# Nanobody variants against the mRNA interferase RelE

The nanobody covers a largely helical surface of the bacterial mRNA interferase RelE, where hydrophobic side chains lie among lysines and glutamates, and reaches onto a neighbouring strand. All structures and binding effects described here are computed predictions, and however plausible, none has been measured.

Target sequence: MSGKKSGSEGVYTLKFLGKALQDLKKIDFPFQKIIKEKLLILAENPDILKNNITRLSGTDEDYFRLRVGNYRVVFEKKDEQLLILVIRIGHRREVYR

Starting nanobody: EVQLVESGGGLVQPGRSLTLSCAASGFAVSTSLMGWYRQAPGKQRELVAAILLDELFYADSVKGRFTISRDNAKNSIYLQMNSLRPEDTALYYCAKFGFVGWVTGIVIIRKYWGQGTQVTVSS

Structure prediction before any mutation:
Amino acid sequence: MSGKKSGSEGVYTLKFLGKALQDLKKIDFPFQKIIKEKLLILAENPDILKNNITRLSGTDEDYFRLRVGNYRVVFEKKDEQLLILVIRIGHRREVYR
Amino acid sequence: EVQLVESGGGLVQPGRSLTLSCAASGFAVSTSLMGWYRQAPGKQRELVAAILLDELFYADSVKGRFTISRDNAKNSIYLQMNSLRPEDTALYYCAKFGFVGWVTGIVIIRKYWGQGTQVTVSS
């Protein structure tokens, strides 16, 4: 049973959109693994990574960006569903959304 | 087969220190996401520290007091716990995360646990 902690999020299900999976597959294998494993930490407890997360505004959706070395992961955190939805993954030198 | 054996727990007074050890077999700790969890009585198991390659992660409740480390030659991880408080009393578990795969985009995760080692902080 996943549980919520006071002042923090509970354990989240991690899901990738098809485009995010394509983004991930284009990344060199060592960094692909690091990105996946940092996303596992994110799903376990986002608060642990809060210094690596930036909220993105400008839509009705709650979008966030996670820093993983030179890569950025755009995700949506759906607290009511305990779901982290990975939308895009890109290198930091690429144009921001 | 993955096996994790924790040790080093005990009864200590507030303000004292302990070092927990986790000996791993069946995989290399050097290339794995490893963590320490704890479970206090009546509470959910929570991640307190994790190590991935050169990166260290800590829950706010232990940051500055606990240090996770790894010894690749001994295939072990450690948790140095300083300035212990009564609220740190818990059964402490070493954990390994395994990515299994995914179904329709949903990531399937398997976690491997040791038996736990009890830390009790009381006067």

Numbering runs sequentially along each chain and follows no antibody scheme. In the starting complex, the nanobody's CDR1, CDR2 and framework meet the RelE stretch from K33 to K50. CDR3 shares this surface and also runs alongside RelE's strand from L14 to F16. Each design is made from, and compared with, the best one so far, called the template.

## 1. Y58R

The CDR2 edit Y58R leaves predicted binding unchanged. Tyrosine and arginine both merely graze RelE I48, which suggests that the position is peripheral enough to accept a charge. Nanobody F99 gains a contact with RelE L40 without evident benefit, and the starting nanobody remains the template.

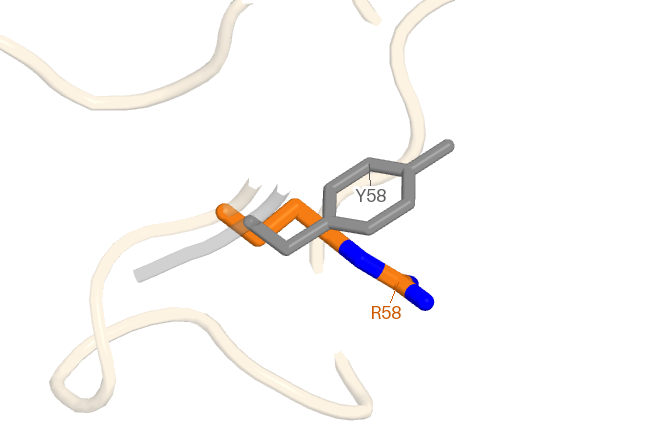
Y58R is shown with the old side chain in gray and the new in orange; RelE residues, blue in close-ups, are too distant to be drawn here. The close-ups each come from a single predicted structure, whose polar contacts are dashed; only those that persist from model to model count as bonds in the text.

## 2. F97H

With F97H in CDR3, predicted binding is greatly reduced. The phenylalanine rests against RelE E44, whereas the histidine variant cannot be placed reliably. Histidine is smaller and more polar, so a loss of hydrophobic packing is a plausible cause. The edit is dropped.

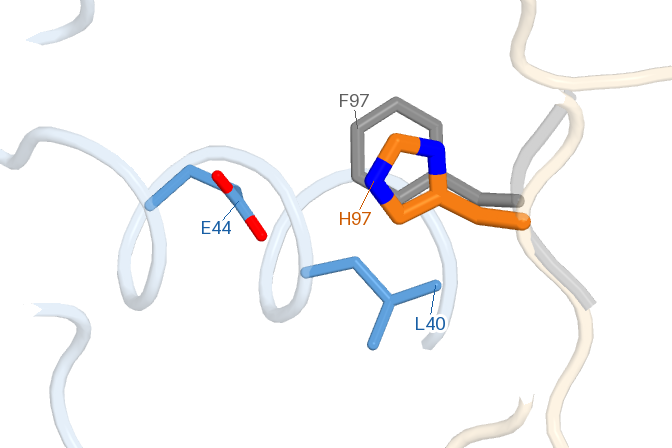
F97H is shown with RelE L40 and E44.

## 3. F97Y+I109F

Predicted binding is unchanged by the CDR3 pair F97Y+I109F. Y97 keeps the contact with RelE E44, adds a hydrogen bond to it and reaches RelE L40. F109 lies against L40 as the isoleucine does. The larger side chains fit, but their extra contacts bring no net gain, and neither is kept.

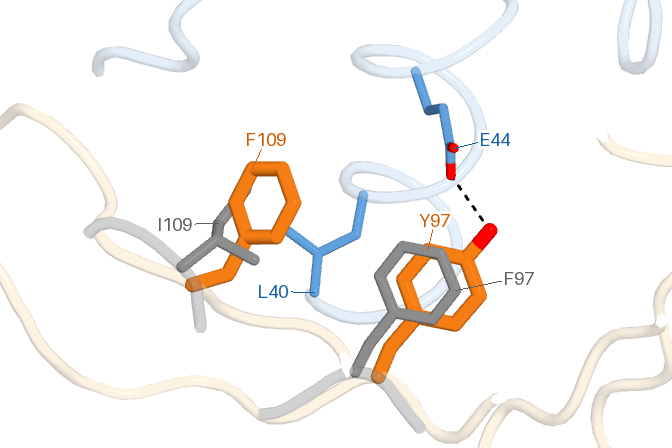
F97Y and I109F appear beside RelE L40 and E44.

## 4. I106D

I106D, in CDR3, reduces predicted binding and is set aside. The isoleucine lies against K15 on the RelE strand, while the aspartate variant yields no dependable bound arrangement. Although an acid might seem a natural partner for lysine, this position probably uses the hydrocarbon stem of K15, which a short, charged side chain covers poorly.

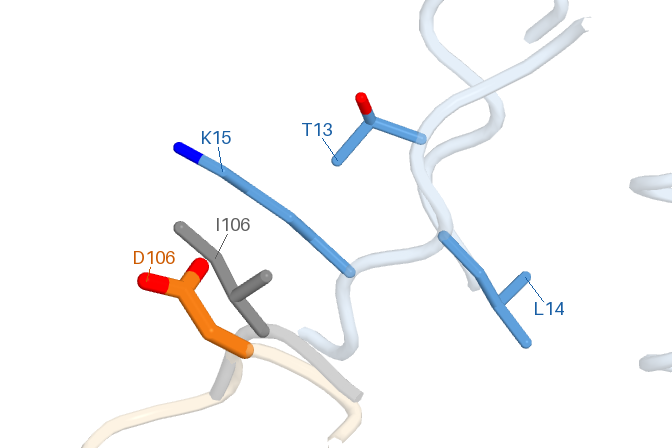
I106D is shown alongside RelE T13, L14 and K15.

## 5. E55K

The CDR2 charge reversal E55K reduces predicted binding. E55 forms a salt bridge with RelE K38, and with lysine in its place the binding geometry becomes uncertain. The likely reason is that an attractive pair gives way to neighbouring positive charges. The template keeps E55.

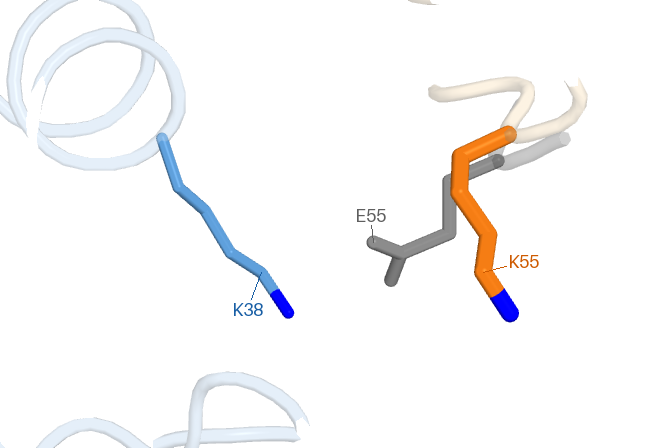
E55K is shown with RelE K38.

## 6. S32Y

After S32Y in CDR1, predicted binding is about the same. Serine only brushes RelE E37, and the much larger tyrosine does no more than brush E37 and K33. Elsewhere, nanobody L33 gains a backbone hydrogen bond to RelE E37, while nanobody Y37 loses its packing against RelE E44. These shifts may offset each other, and the edit is not adopted.

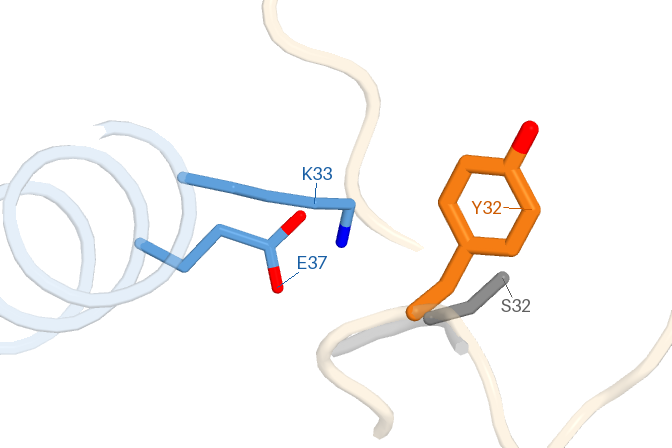
S32Y appears near RelE K33 and E37.

## 7. F57A

Predicted binding is sharply reduced by F57A in CDR2. The phenylalanine ring covers a patch formed by RelE K38, I41, I48 and L49, and without it no trustworthy placement emerges. A methyl group cannot span this mostly hydrophobic surface, so the ring appears to be a main anchor. F57 stays.

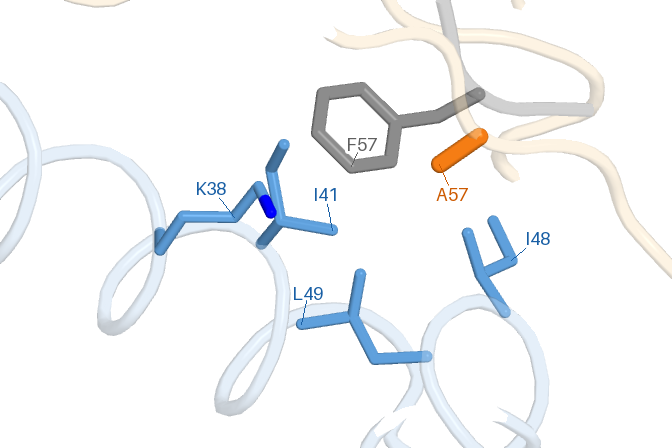
F57A is shown with RelE K38, I41, I48 and L49.

## 8. G98E

G98E in CDR3 greatly improves predicted binding, and this design becomes the template. Glycine has no persistent contact with RelE, and glutamate only skims L40. The clearer changes are nearby: nanobody L33 now packs against RelE L40, and nanobody F99 against RelE F16 and L40.

Since E98 forms no salt bridge with the target, the benefit is probably indirect. Replacing a flexible glycine may steady CDR3 in a shape that seats the surrounding hydrophobic side chains better.

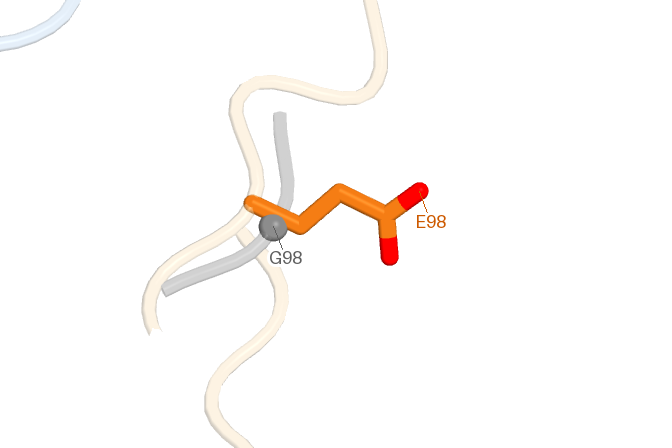
G98E is shown, with no RelE residue near enough to be drawn.

## 9. E98A+T104V

Together, the CDR3 edits E98A+T104V greatly reduce predicted binding. A98 loses the light contact with RelE L40, and nanobody F99 comes away from RelE F16. Position 104 stays at the fringe of RelE K15 as either threonine or valine. The partial reversal of the previous gains suggests that alanine is too small to support the loop, although T104V may also contribute. The template retains E98 and T104.

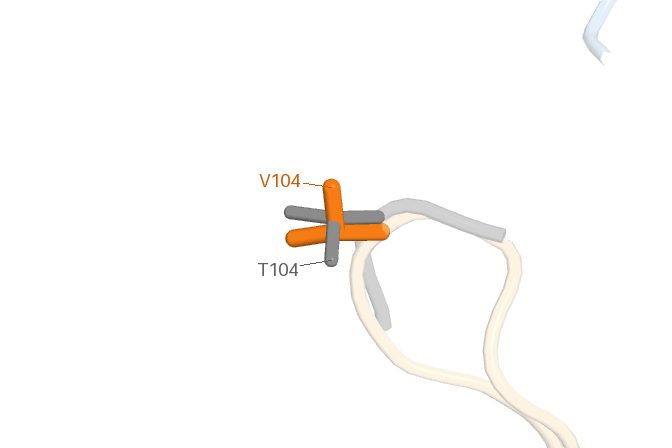
The T104V edit is shown, with no RelE residue within drawing range.

## 10. W102V

Predicted binding is improved by W102V in CDR3, which joins G98E in the template. Tryptophan contacts RelE L21 and K25, whereas valine here keeps only L21. A compact hydrophobic group may settle against the leucine more easily than a bulky indole, though the contacts alone do not explain the gain.

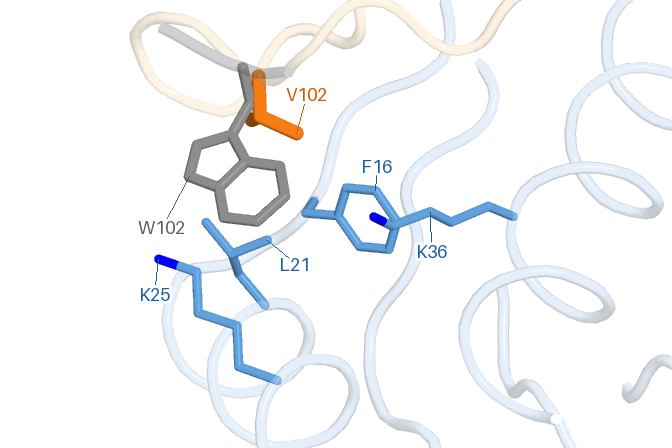
W102V is shown among RelE F16, L21, K25 and K36.

## 11. Y58F+I106T

Combining CDR2 and CDR3 edits in Y58F+I106T leaves predicted binding unchanged. F58 is as marginal to RelE I48 as the tyrosine, and T106 preserves the packing against RelE K15. Threonine is uncharged and branched like isoleucine, which may be why it is tolerated where aspartate is not. Neither edit is carried forward.

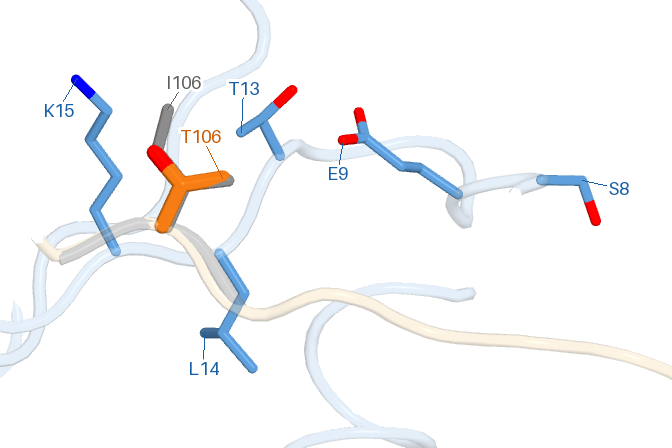
I106T appears with RelE S8, E9, T13, L14 and K15.

## 12. V107A

V107A in CDR3 has no appreciable effect on predicted binding. Alanine gives up valine's contact with RelE F16, but still packs against RelE L14 and keeps the hydrogen bond between their backbones. That main-chain pairing seems to matter more here than side-chain size. The template keeps V107.

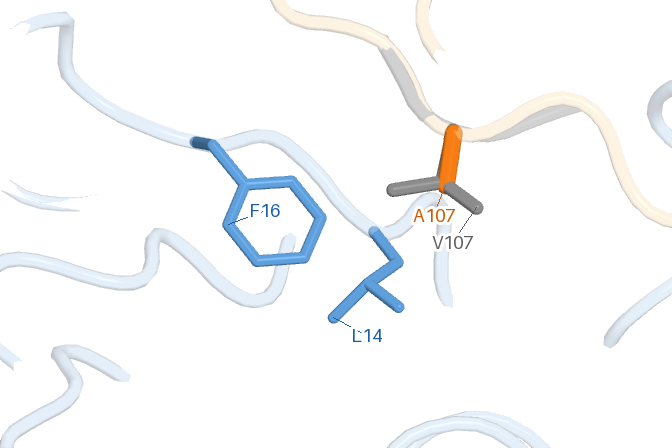
V107A is shown beside RelE L14 and F16.

## 13. Y112D

Predicted binding holds steady with Y112D, at the end of CDR3. Tyrosine makes a glancing contact with RelE K4, and aspartate makes no lasting contact at all. The opposite charges form no stable pair, perhaps because the target's N-terminus is mobile. The edit is not retained.

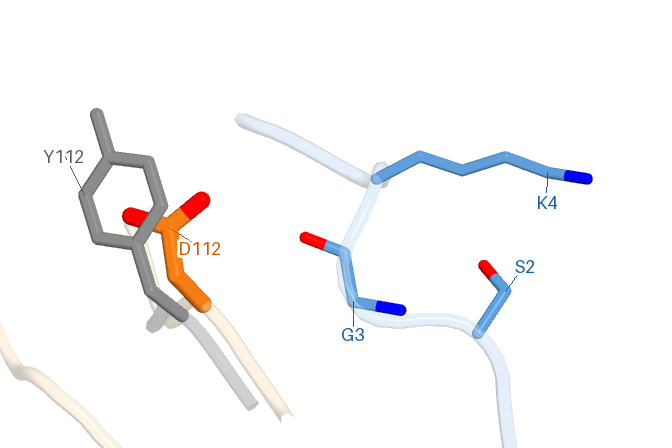
Y112D is shown with RelE S2, G3 and K4.

## 14. Y58H

With Y58H in CDR2, predicted binding is unchanged, as is the template. Histidine, like tyrosine, scarcely reaches RelE I48. Taken with the arginine and phenylalanine variants, this suggests that position 58 contributes little, even though it directly follows F57.

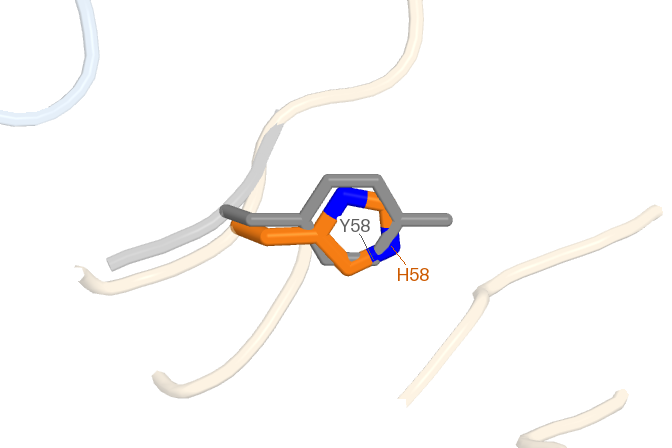
Y58H is shown, with no RelE residue close enough to appear.

## 15. Y112H

The CDR3 edit Y112H leaves predicted binding about level and is not kept. The tyrosine's faint contact with RelE K4 disappears, and histidine finds no steady replacement. As aspartate behaves similarly, that contact appears dispensable.

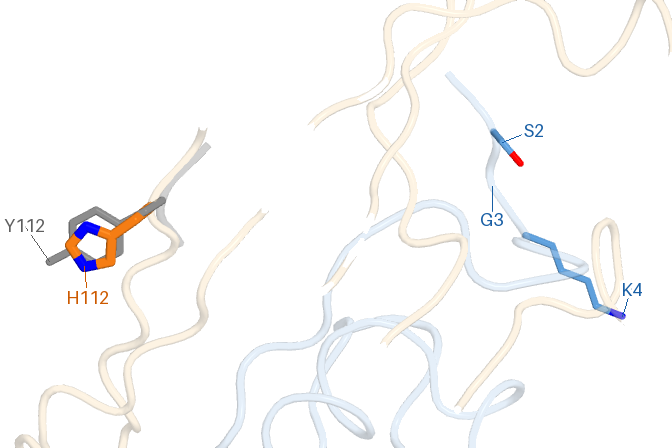
Y112H appears with RelE S2, G3 and K4.

## 16. F97L+E98I

F97L+E98I improves predicted binding, and both CDR3 edits enter the template. Before and after the change, both positions sit only at the edge of RelE L40, with position 97 also skimming E44, so the contacts offer no clear explanation.

Aliphatic side chains may pack better within the loop, and removing an acid may help near the target's glutamates. Neither edit can be credited alone, but a negative charge at position 98 is evidently not required in this combination.

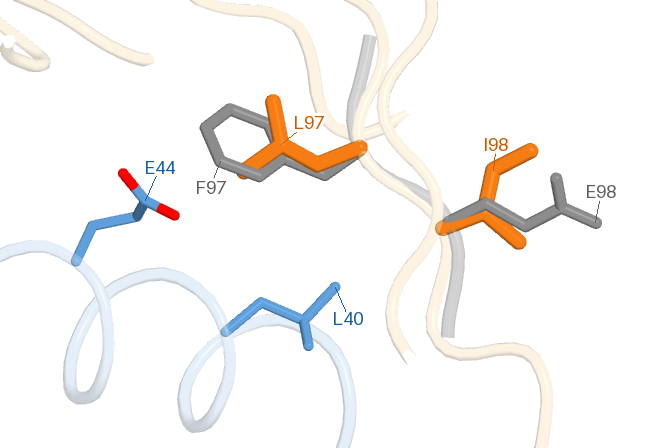
F97L and E98I are shown with RelE L40 and E44.

## 17. V102N

Predicted binding is reduced when CDR3 carries V102N. In the current template, V102 packs against both F16 and L21 of RelE, while asparagine holds only L21. The side chains are similar in size, so the polar amide is probably a poorer match for this hydrophobic patch. Valine stays.

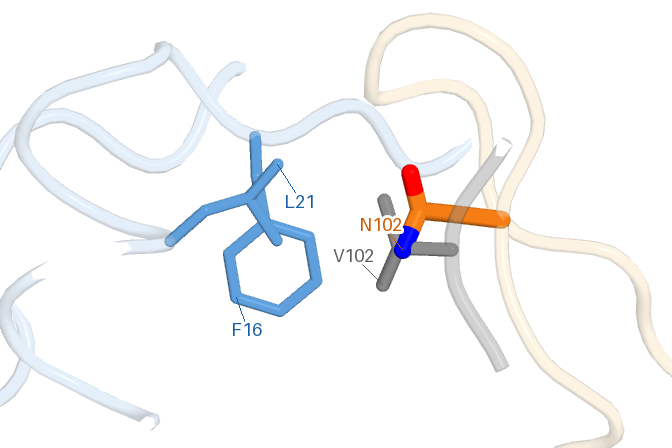
V102N is shown beside RelE F16 and L21.

## 18. L33Y

L33Y in CDR1 reduces predicted binding and is discarded. Leucine lies across RelE E37, L40 and I41. Tyrosine keeps E37 and I41 and adds a backbone hydrogen bond to E37, but loses L40.

The surroundings also shift: nanobody L52 and L97 gain packing against RelE K38 and E44, respectively, while nanobody L47 loses its contact with E44. The larger ring may force a rearrangement that costs more than the new contacts return.

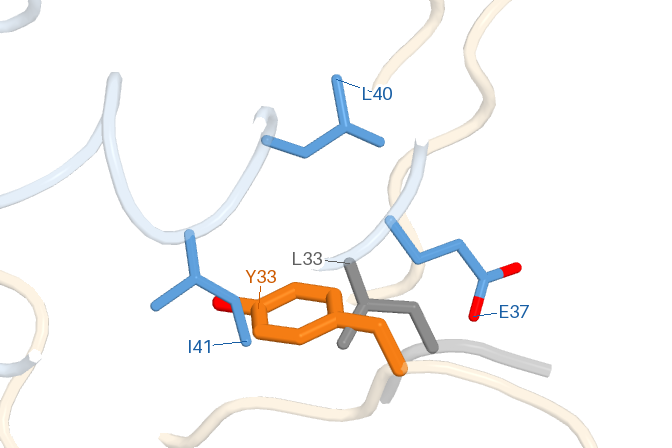
L33Y is shown with RelE E37, L40 and I41.

## The best design and what RelE favors

Design 16 is the best overall. It carries F97L+G98I+W102V relative to the starting nanobody, its predicted binding is greatly improved over that start, and its interface is modelled with confidence.

Final sequence: EVQLVESGGGLVQPGRSLTLSCAASGFAVSTSLMGWYRQAPGKQRELVAAILLDELFYADSVKGRFTISRDNAKNSIYLQMNSLRPEDTALYYCAKLIFVGVVTGIVIIRKYWGQGTQVTVSS

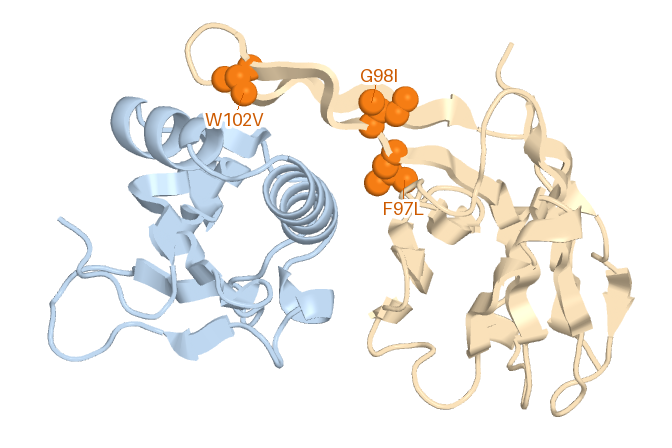
The final complex is shown with RelE in pale blue, the nanobody in pale orange and the side chains changed by F97L+G98I+W102V as orange spheres.

The predictions favor a hydrophobic centre against RelE's helices. An aromatic ring at nanobody position 57 covers the patch around RelE I41, I48 and L49, while nanobody L33, F99 and I109 gather around RelE L40. Complementary charges border this centre, with nanobody E55, D60 and K111 pairing with RelE K38, K50 and E44, respectively. Of these pairs, only the first is tested by an edit.

Along the strand, nanobody G105 and V107 form backbone hydrogen bonds with RelE F16 and L14, and an uncharged, branched side chain suits position 106. Elsewhere in CDR3, the predictions prefer a compact hydrophobic residue at 102 and a substantial side chain at 98, best as isoleucine paired with leucine at 97. Nanobody positions 32, 58 and 112 accept the edits tried without gain.

The nanobody changes to avoid, on these predictions, are removing the ring at 57, reversing the charge at 55, enlarging L33 to tyrosine, returning to glycine at 98, and introducing the polar residues H97, N102 or D106 where nonpolar side chains meet the target.